Mutations in an antibody Fv against an archaeal HEPN domain protein

The surface covered by this Fv was a loop and the neighboring helix ends of an archaeal HEPN domain-containing protein, where hydrophobic side chains lay among charged ones. All structures and outcomes described here were predicted by computation, and none was measured.

Target sequence: MINPVSEVRYRYRLAVEHLERAERLFSLGDWAGVVAYSQLAVENFAKAVVAVFEVPTWSYDPSNQLRSLLDAVPLEARREAEELANIARDLAPEHGRTSYGEPSAGLVPSDIYKREHAVEALEKGRRARELAGKVLGAMGIAP

Starting Fv: VH: QVQLVQSGAEVKKPGASVKVSCKASGYTFTKHNMHWVRQAPGQGLEWMGYIVPVINIGKYNEKFKGKATMTSDTSASTAYMELSSLRSDDTAVYYCARFITGGEAFLYWGQGTTVTVSS VL: DIVMTQSPSTLSASVGDRVTITCKASQSISSKFAWYQQKPGKAPKLLISDATKLQSGVPSRFSGSGSGTEFTLTISSLQPDDFATYFCQQTYSAHATFGQGTKLEIK

Computed backbone of the complex, before any changes:
């Protein structure tokens, strides 16, 4: 067995770092940047929970892996783990789109992402932090 | 096919302890929790708690906190329940059980371990 | 704790009879409910999950109904193999609780 607690803490810290960057980019009006780093935060919050059980895959969408583990999550936090998986899936399409926009339509990210998209993504990032914290806490892990 | 195989019957004196084992096969042990349910002679079923195998943390029915200790050995795909300070009213059949996948009903049961506490 | 109350405690019936066992919950539990059959010296066997979902391999003469606080197990035509004790369970809360059982005996 690898040391899952150190991988869990690494993933959680990485996610917090991305979320804090998203917060700073919001104040700068970089809406695509907010969505990009909110997606990275959510991805890594979900992977922090996955890391308790198994090595997270390299995919930018960890939602299916996390869902496959719901039966192993303590009953008191199972709903929170499922919500975290849902949020991870919701933001996964933004992974490449925040970098390239919509090339077939000739759109760069700033043509696509506005303040309202950034608000929504940032809220999901903040919620994912809360959910990951609750799930890890139920398993006796202080991030 | 999921199987849960428990250790054999135990006869104990009051004040002793007992450790019951439940060896699991046919599924990934760390992807499910293992529950313990007791049945006193002529009585119904009583849920005691469960073990989260990957982190080896027990979650207990309040009635059994301090009486039962639930652990696991993931390398052996085995769950354990230890009962301490045994009394005659701890005499029961003890089952390990696992939930149906994606639900909270007990589809898989061990064969039961009879623990008899008598002076 | 959610108290599950079964009735009757004992039921006498003959092969071919239609029998009904009732279980009441002390609060609403939606359809988070299961039925088990247990024979002497054996582990319980899951018959029905989610109040109405018949488990694979369970004969179709068994059916479950109800939601909220009142649940019913029905055996449409009793067979010799059906004489056993039946338990209900709420699956709504993490603290699982069972009814006290209904012993189904030959008349």
């Amino acid at each position: 067995m690898i040391n899952p607690v150190s991988e869990v803490r690494y993933r959680y810290r990485l996610a917090v770092e991305h979320l804090e960057r998203a917060e700073r980019l919001f104040s700068l009006g970089d809406w695509a940047g907010v969505v990009a780093y909110s997606q990275l935060a959510v991805e890594n919050f979900a992977k922090a929970v996955v890391a308790v059980f198994e090595v997270p895959t390299w995919s930018y969408d960890p939602s299916n892996q996390l869902r496959s583990l719901l039966d192993a999550v303590p009953l008191e936090a199972r709903r929170e783990a499922e919500e975290l998986a849902n949020i991870a899936r919701d933001l996964a399409p933004e992974h490449g789109r925040t970098s390239y926009g919509e090339p077939s339509a000739g759109l760069v990210p700033s043509d696509i992402y506005k303040r309202e998209h950034a608000v929504e993504a940032l809220e999901k990032g903040r919620r994912a932090r809360e959910l990951a914290g609750k799930v890890l806490g139920a398993m006796g892990i202080a991030p | 096919q999921v199987q849960l195989v428990q250790s054999g019957a135990e006869v104990k004196k009051p004040g002793a302890s007992v450790k019951v084992s439940c060896k699991a096969s046919g599924y990934t042990f760390t992807k499910h929790n293992m529950h313990w349910v007791r049945q006193a002679p002529g009585q119904g079923l009583e849920w005691m708690g469960y073990i989260v195998p990957v982190i080896n943390i027990g979650k207990y029915n309040e009635k059994f906190k301090g009486k039962a200790t639930m652990t696991s050995d993931t390398s052996a795909s085995t769950a354990y329940m230890e009962l301490s300070s045994l009394r005659s009213d701890d005499t029961a059949v003890y089952y390990c059980a696992r939930f149906i996948t994606g639900g909270e009903a007990f589809l898989y049961w061990g064969q039961g371990t009879t623990v008899t506490v008598s002076s | 704790d959610i108290v599950m109350t079964q009735s009757p405690s004992t039921l006498s019936a003959s092969v071919g009879d239609r029998v009904t066992i009732t279980c009441k919950a002390s609060q609403s539990i939606s359809s988070k409910f299961a039925w088990y059959q247990q024979k002497p010296g054996k582990a319980p066997k899951l018959l029905i999950s989610d109040a109405t979902k018949l488990q694979s391999g369970v004969p179709s003469r068994f059916s479950g109904s109800g939601s909220g606080t009142e649940f019913t197990l029905t055996i449409s035509s009793l067979q010799p193999d059906d004489f056993a004790t039946y338990f209900c369970q709420q699956t709504y809360s993490a603290h699982a609780t069972f009814g006290q059982g209904t012993k189904l005996e030959i008349k």

Numbering is sequential along each chain. Binder residues are marked VH or VL, and unmarked residues belong to the target. Each variant was built on and compared with the template, meaning the best design up to that point.

The first mutation, VH N33S, shortened a CDR-H1 side chain that rested against target A72. It came out behind in the prediction. The serine made a main-chain hydrogen bond with D71 but lost the A72 packing, probably because it was too short.

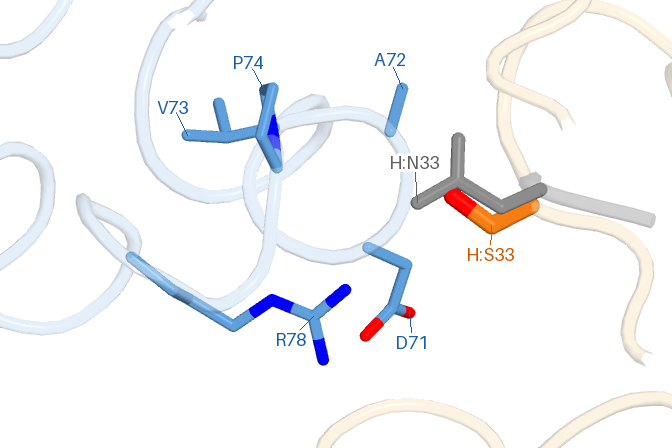
VH N33S is shown near target D71, A72 and V73, with the old side chain gray, the new one orange and target residues blue. Only one of the repeated predictions is pictured each time, with dashes for its possible hydrogen bonds; the text follows the consensus of the predictions, so the two can differ.

VH N33Y put an aromatic ring in place of the same asparagine beside A72. The calculation strongly disfavored it. No reliable binding arrangement emerged, so crowding of the target loop was only a plausible explanation.

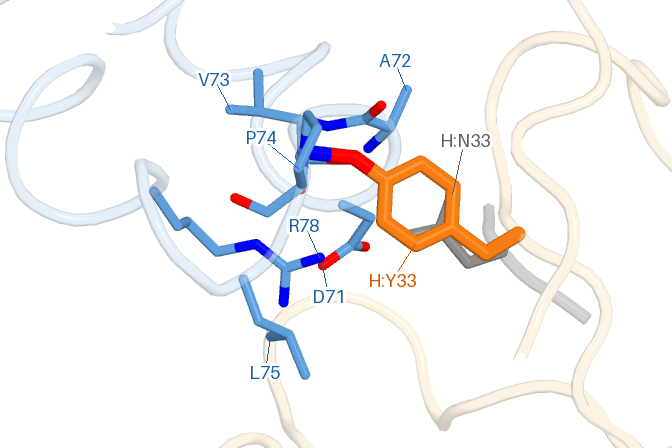
VH N33Y is shown with target D71 through L75 and R78.

In CDR-H2, VH Y50S replaced a tyrosine that lay against target L75 and hydrogen-bonded to its backbone. Predicted affinity was far lower, and the Fv could not be placed with confidence. Serine presumably lacked the reach for either interaction.

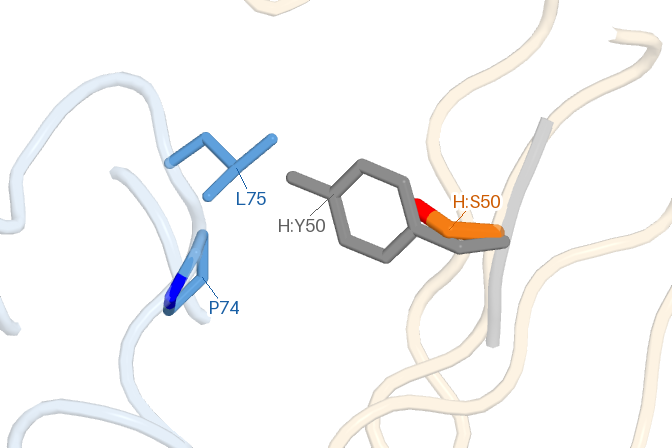
VH Y50S is overlaid on the template's pose beside target P74 and L75.

The next variant combined VH N33D, VH H35W and VH G102K. The original residues, respectively, packed against A72, grazed L75 and made a backbone hydrogen bond to D71. This set was computed to be highly unfavorable and gave no dependable model of the complex. An acid near D71 or a bulky ring near L75 might have hurt, but their effects could not be separated.

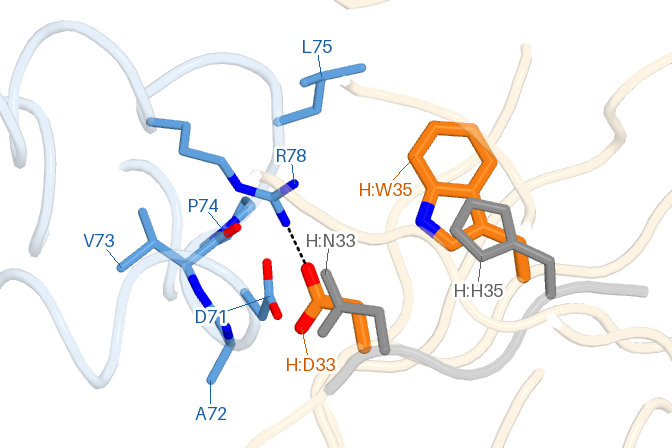
VH N33D and VH H35W are shown near target D71 through L75 and R78.

VH N33Y was then joined by VH V54L and VH I55Y, changing the residues that touched A72, the V52/F53 pair and M139, respectively. The variant fell far behind in the prediction, with its placement uncertain. VH N33Y had done the same alone, so this said little about the other two mutations.

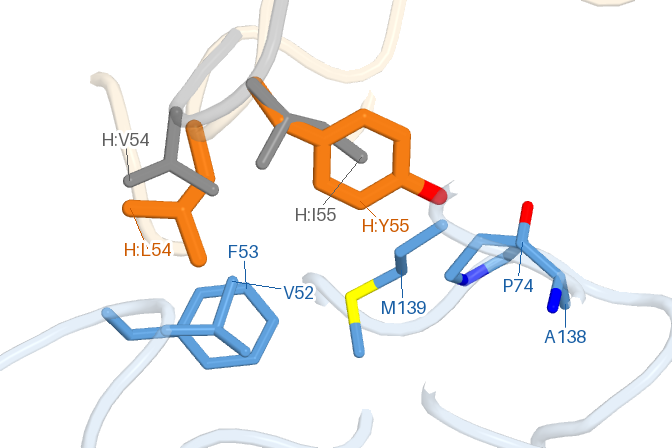
VH V54L and VH I55Y are overlaid on the template's pose near target V52, F53 and M139.

VH I57L moved the branch point of a CDR-H2 side chain lying against target M139. Predicted affinity was higher, and this variant became the template. Leucine touched the same methionine. Its shape may have fitted better, although the contacts did not explain the gain.

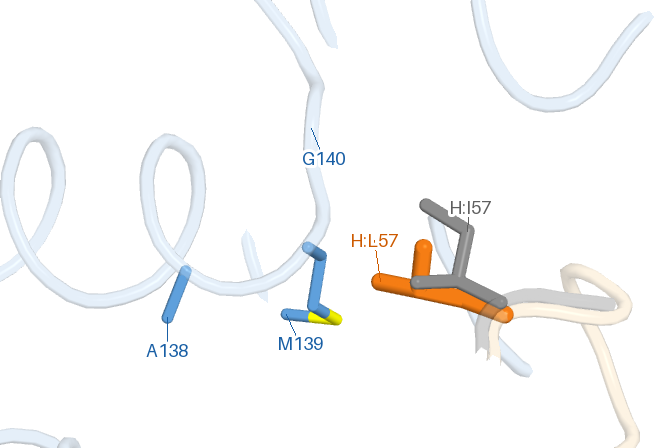
VH I57L is shown beside target A138, M139 and G140.

VH N33Q added a methylene to the asparagine, which in this template touched A72 and hydrogen-bonded to the V73 backbone. The calculation favored it, and it was carried forward. Glutamine kept both contacts, reached L75 and formed a main-chain hydrogen bond with D71. Elsewhere, VH K31 gained a hydrogen bond to S68, VH V52 met P74, and the VH G103 backbone bonded to R78. A longer, flexible side chain seemed to fill the space without the bulk of tyrosine.

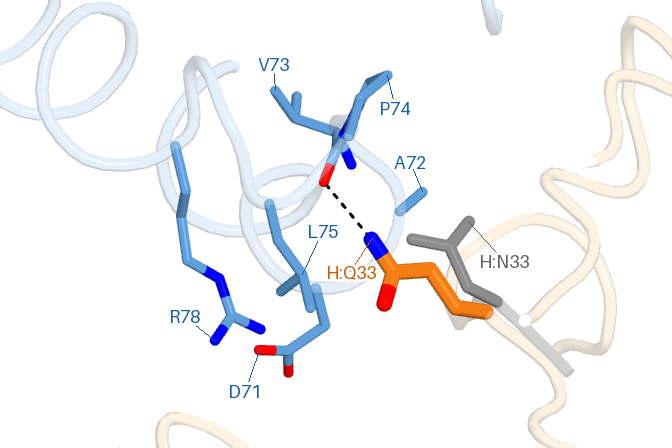
VH N33Q is shown with target D71, A72, V73 and L75.

In CDR-L3, VL A94S added a hydroxyl to an alanine touching target L75. Predicted affinity was essentially unchanged, and the template kept alanine. Serine contacted both L75 and E76, but the extra contact apparently added little.

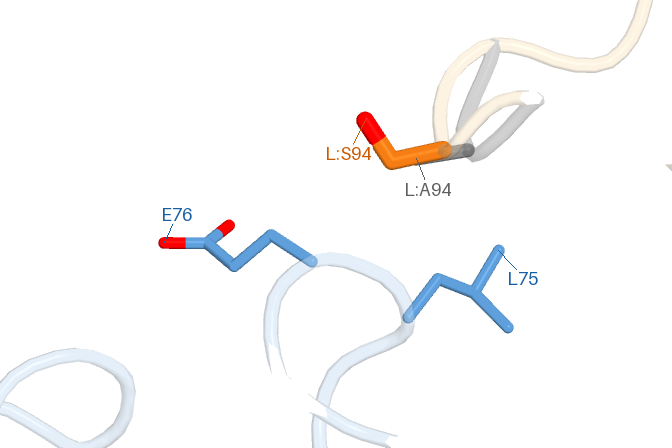
VL A94S is shown beside target L75 and E76.

VL A94Y placed a much larger residue at that same L75 contact. It came out about level in the prediction and was not kept. Tyrosine also touched L75 and E76, while the bond from VH G103 to R78 disappeared. This position seemed to have spare room, with little reward for filling it.

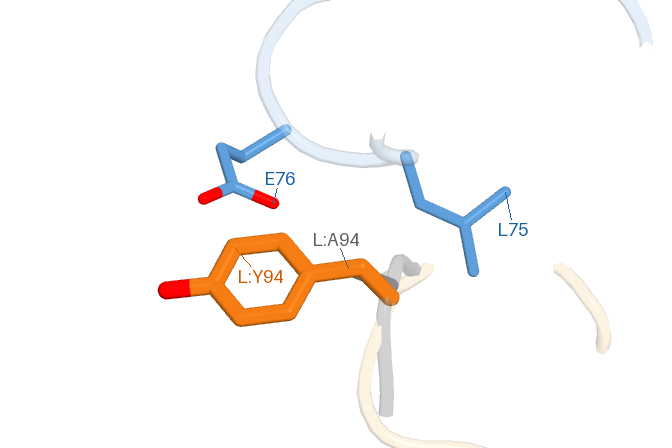
VL A94Y is shown beside target L75 and E76.

VH Q33Y, VH V54F and VH T101Y were introduced together. The glutamine had engaged D71, A72, V73 and L75, the valine had rested on F53, and the threonine had only brushed D71. The combination was strongly disfavored by the calculation, and no trustworthy complex was obtained. Tyrosine at VH 33 was again a suspect, though any of the new rings could have contributed.

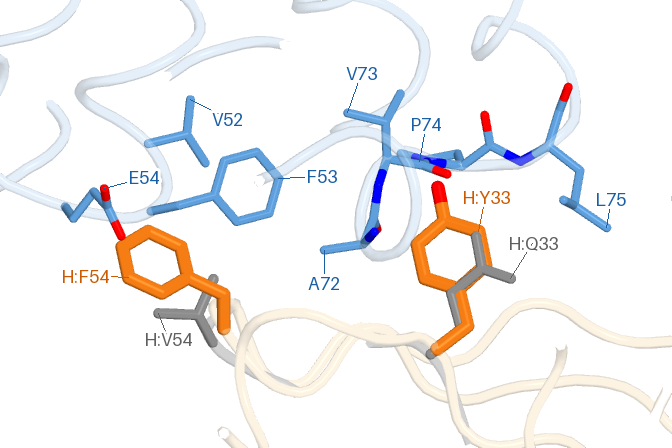
VH Q33Y and VH V54F are overlaid on the template's pose near target F53, A72 and L75.

VL K53T changed a CDR-L2 lysine that had no consistent contact with the target. It was computed to be neutral, leaving the template as it was. Threonine made no lasting contact either, which probably explained the result, although VH E104 picked up packing against L75.

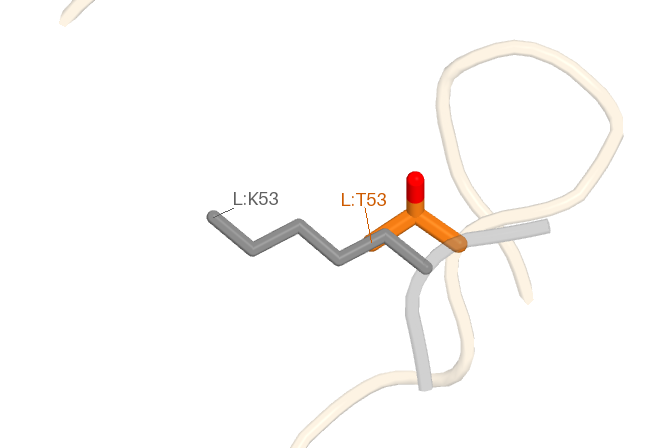
VL K53T is shown with no target residue close enough to draw.

VH H35I replaced a CDR-H1 histidine that made only glancing contact with L75. Predicted affinity was much lower. Isoleucine had no stable target contact, VH Q33 and VH Y50 both lost their packing against L75, and VH K31 lost its bond to S68. The histidine may have served mainly to position its neighbors.

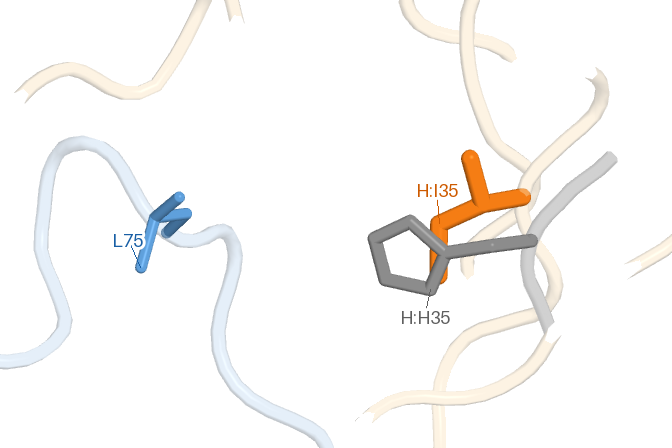
VH H35I is shown with target L75.

VH K31H exchanged a CDR-H1 lysine that formed a salt bridge with E54, hydrogen-bonded to S68, lay against L69 and shared a main-chain bond with A72. It came out far behind in the prediction. Histidine retained the L69 and A72 contacts and bonded to the S68 backbone, but offered E54 only a hydrogen bond. VH I55 gained contact with V52, while VH Q33 lost L75, VH Y50 lost P74 and VH G103 lost R78. Trading a positive charge for a mostly neutral ring beside E54 was the likely cause.

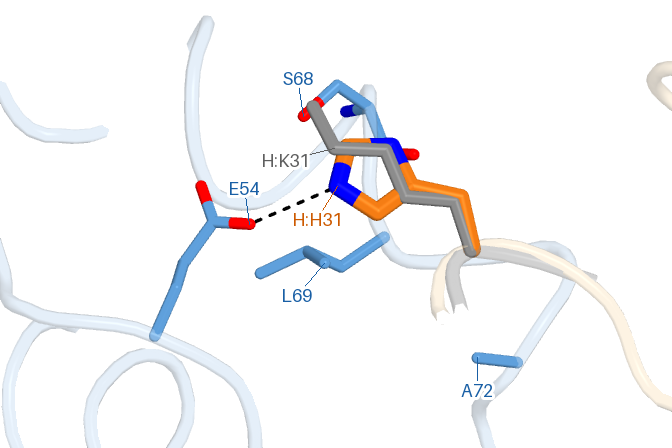
VH K31H is shown with target E54, S68, L69 and A72.

VH T101Y was next tried alone, at the CDR-H3 threonine that skimmed D71. It was computed to be very unfavorable. The tyrosine packed against L70, D71, R78 and E82 and hydrogen-bonded to D71 and E82. CDR-H1 gained bonds to D71 and contact with L75, but VH K31 lost S68, VH Q33 lost A72 and VH V52 lost P74. The ring may have won its contacts by shifting the rest of the interface into a poorer fit.

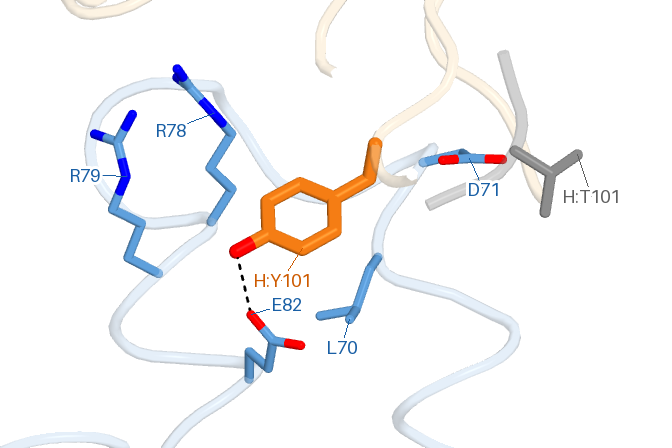
VH T101Y is shown near target L70, D71, R78 and E82, with the template overlaid on the variant's pose.

Another variant combined VH Q33L, VH F99E and VL K53T. The glutamine had contacted D71, A72, V73 and L75, the CDR-H3 phenylalanine had leaned on L75, and the lysine had no regular target partner. This set came out ahead in the prediction and became the template. Leucine preserved the D71 main-chain bond and the A72 and L75 packing, giving up the V73 bond. Glutamate formed a salt bridge with R78, despite sitting near the like charge of D71. The contacts of VH K31 with S68, VH V52 with P74 and VH G103 with R78 were lost. VL K53T still made no steady contact and had been neutral alone, so the gain probably came from one or both VH mutations.

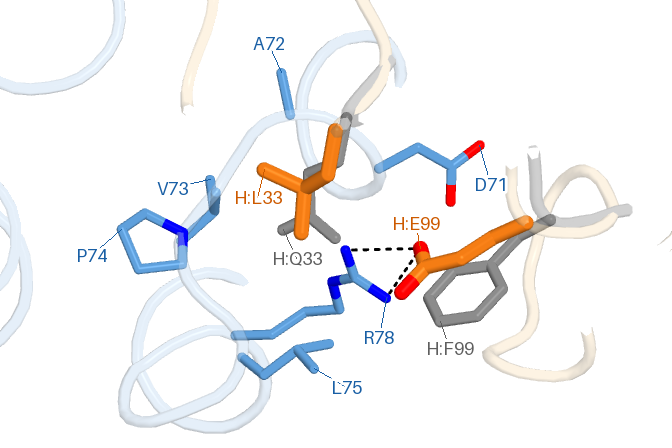
VH Q33L and VH F99E are shown near target D71, A72, L75 and R78.

VH L57I returned the leucine touching M139 to isoleucine. Predicted affinity hardly moved, and leucine stayed. Isoleucine packed against M139 as before, and the tie suggested that leucine's earlier advantage depended on the surrounding sequence.

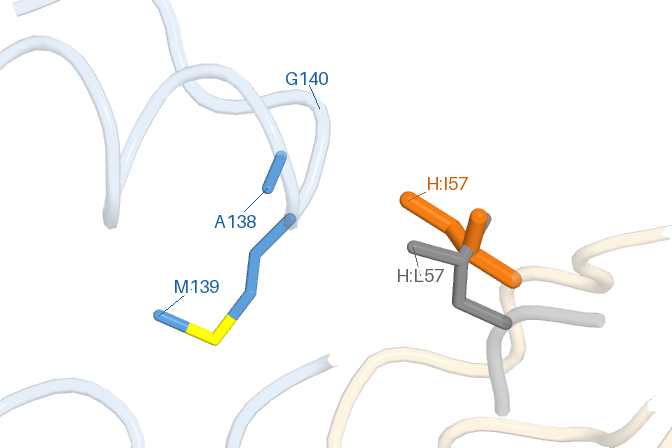
VH L57I is shown beside target A138, M139 and G140.

VH G102K added a long, charged side chain to the CDR-H3 glycine whose backbone bonded to D71. The calculation showed no clear preference, and glycine was retained. Lysine kept that bond without forming a salt bridge, suggesting that the main chain did the work here. This also made it a less likely culprit in the earlier combination with VH N33D and VH H35W.

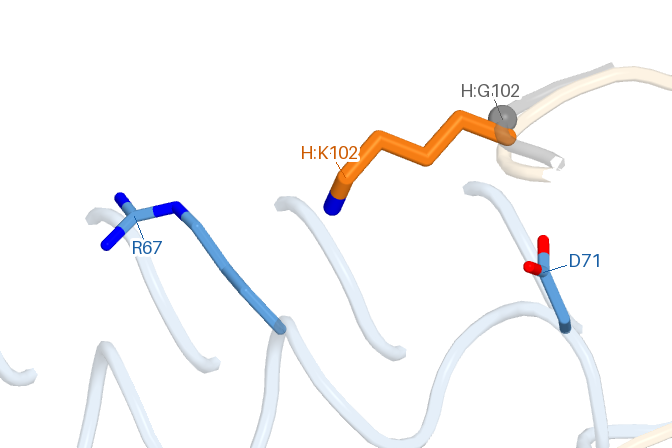
VH G102K is shown near target R67 and D71.

The best design overall carried VH N33L, VH I57L, VH F99E and VL K53T relative to the start. Its predicted affinity was far higher than that of the starting Fv, and its interface was modelled with confidence.

Final Fv: VH: QVQLVQSGAEVKKPGASVKVSCKASGYTFTKHLMHWVRQAPGQGLEWMGYIVPVINLGKYNEKFKGKATMTSDTSASTAYMELSSLRSDDTAVYYCAREITGGEAFLYWGQGTTVTVSS VL: DIVMTQSPSTLSASVGDRVTITCKASQSISSKFAWYQQKPGKAPKLLISDATTLQSGVPSRFSGSGSGTEFTLTISSLQPDDFATYFCQQTYSAHATFGQGTKLEIK

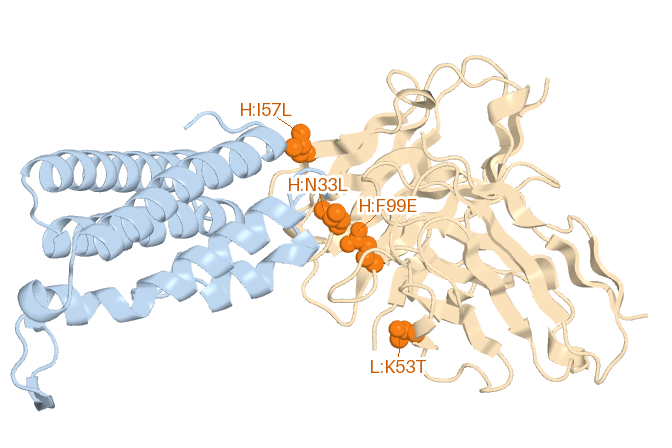
The final complex is shown with the target pale blue, the Fv pale orange and the side chains that differ from the start as orange spheres.

Taken together, the predictions favored a binder that fitted closely around the target stretch from D71 to L75. That meant tyrosine at VH 50, histidine at VH 35 as its likely support, and a medium-sized residue at VH 33 able to reach both A72 and L75, either glutamine or, alongside VH E99, leucine. Aliphatic residues at VH 54, 55 and 57 covered F53 and M139. Around this hydrophobic center, the favored design paired opposite charges: VH K31 with E54, VH K59 with E76, and VH E99 and VH E104 with R78. Of those charged positions, only VH 31 was tested alone.

VL 53, VL 94 and VH 102 tolerated the single mutations tried. The predictions argued against serine or tyrosine at VH 33, tyrosine at VH 101, trimming VH Y50, replacing VH H35 and giving up the positive charge at VH 31.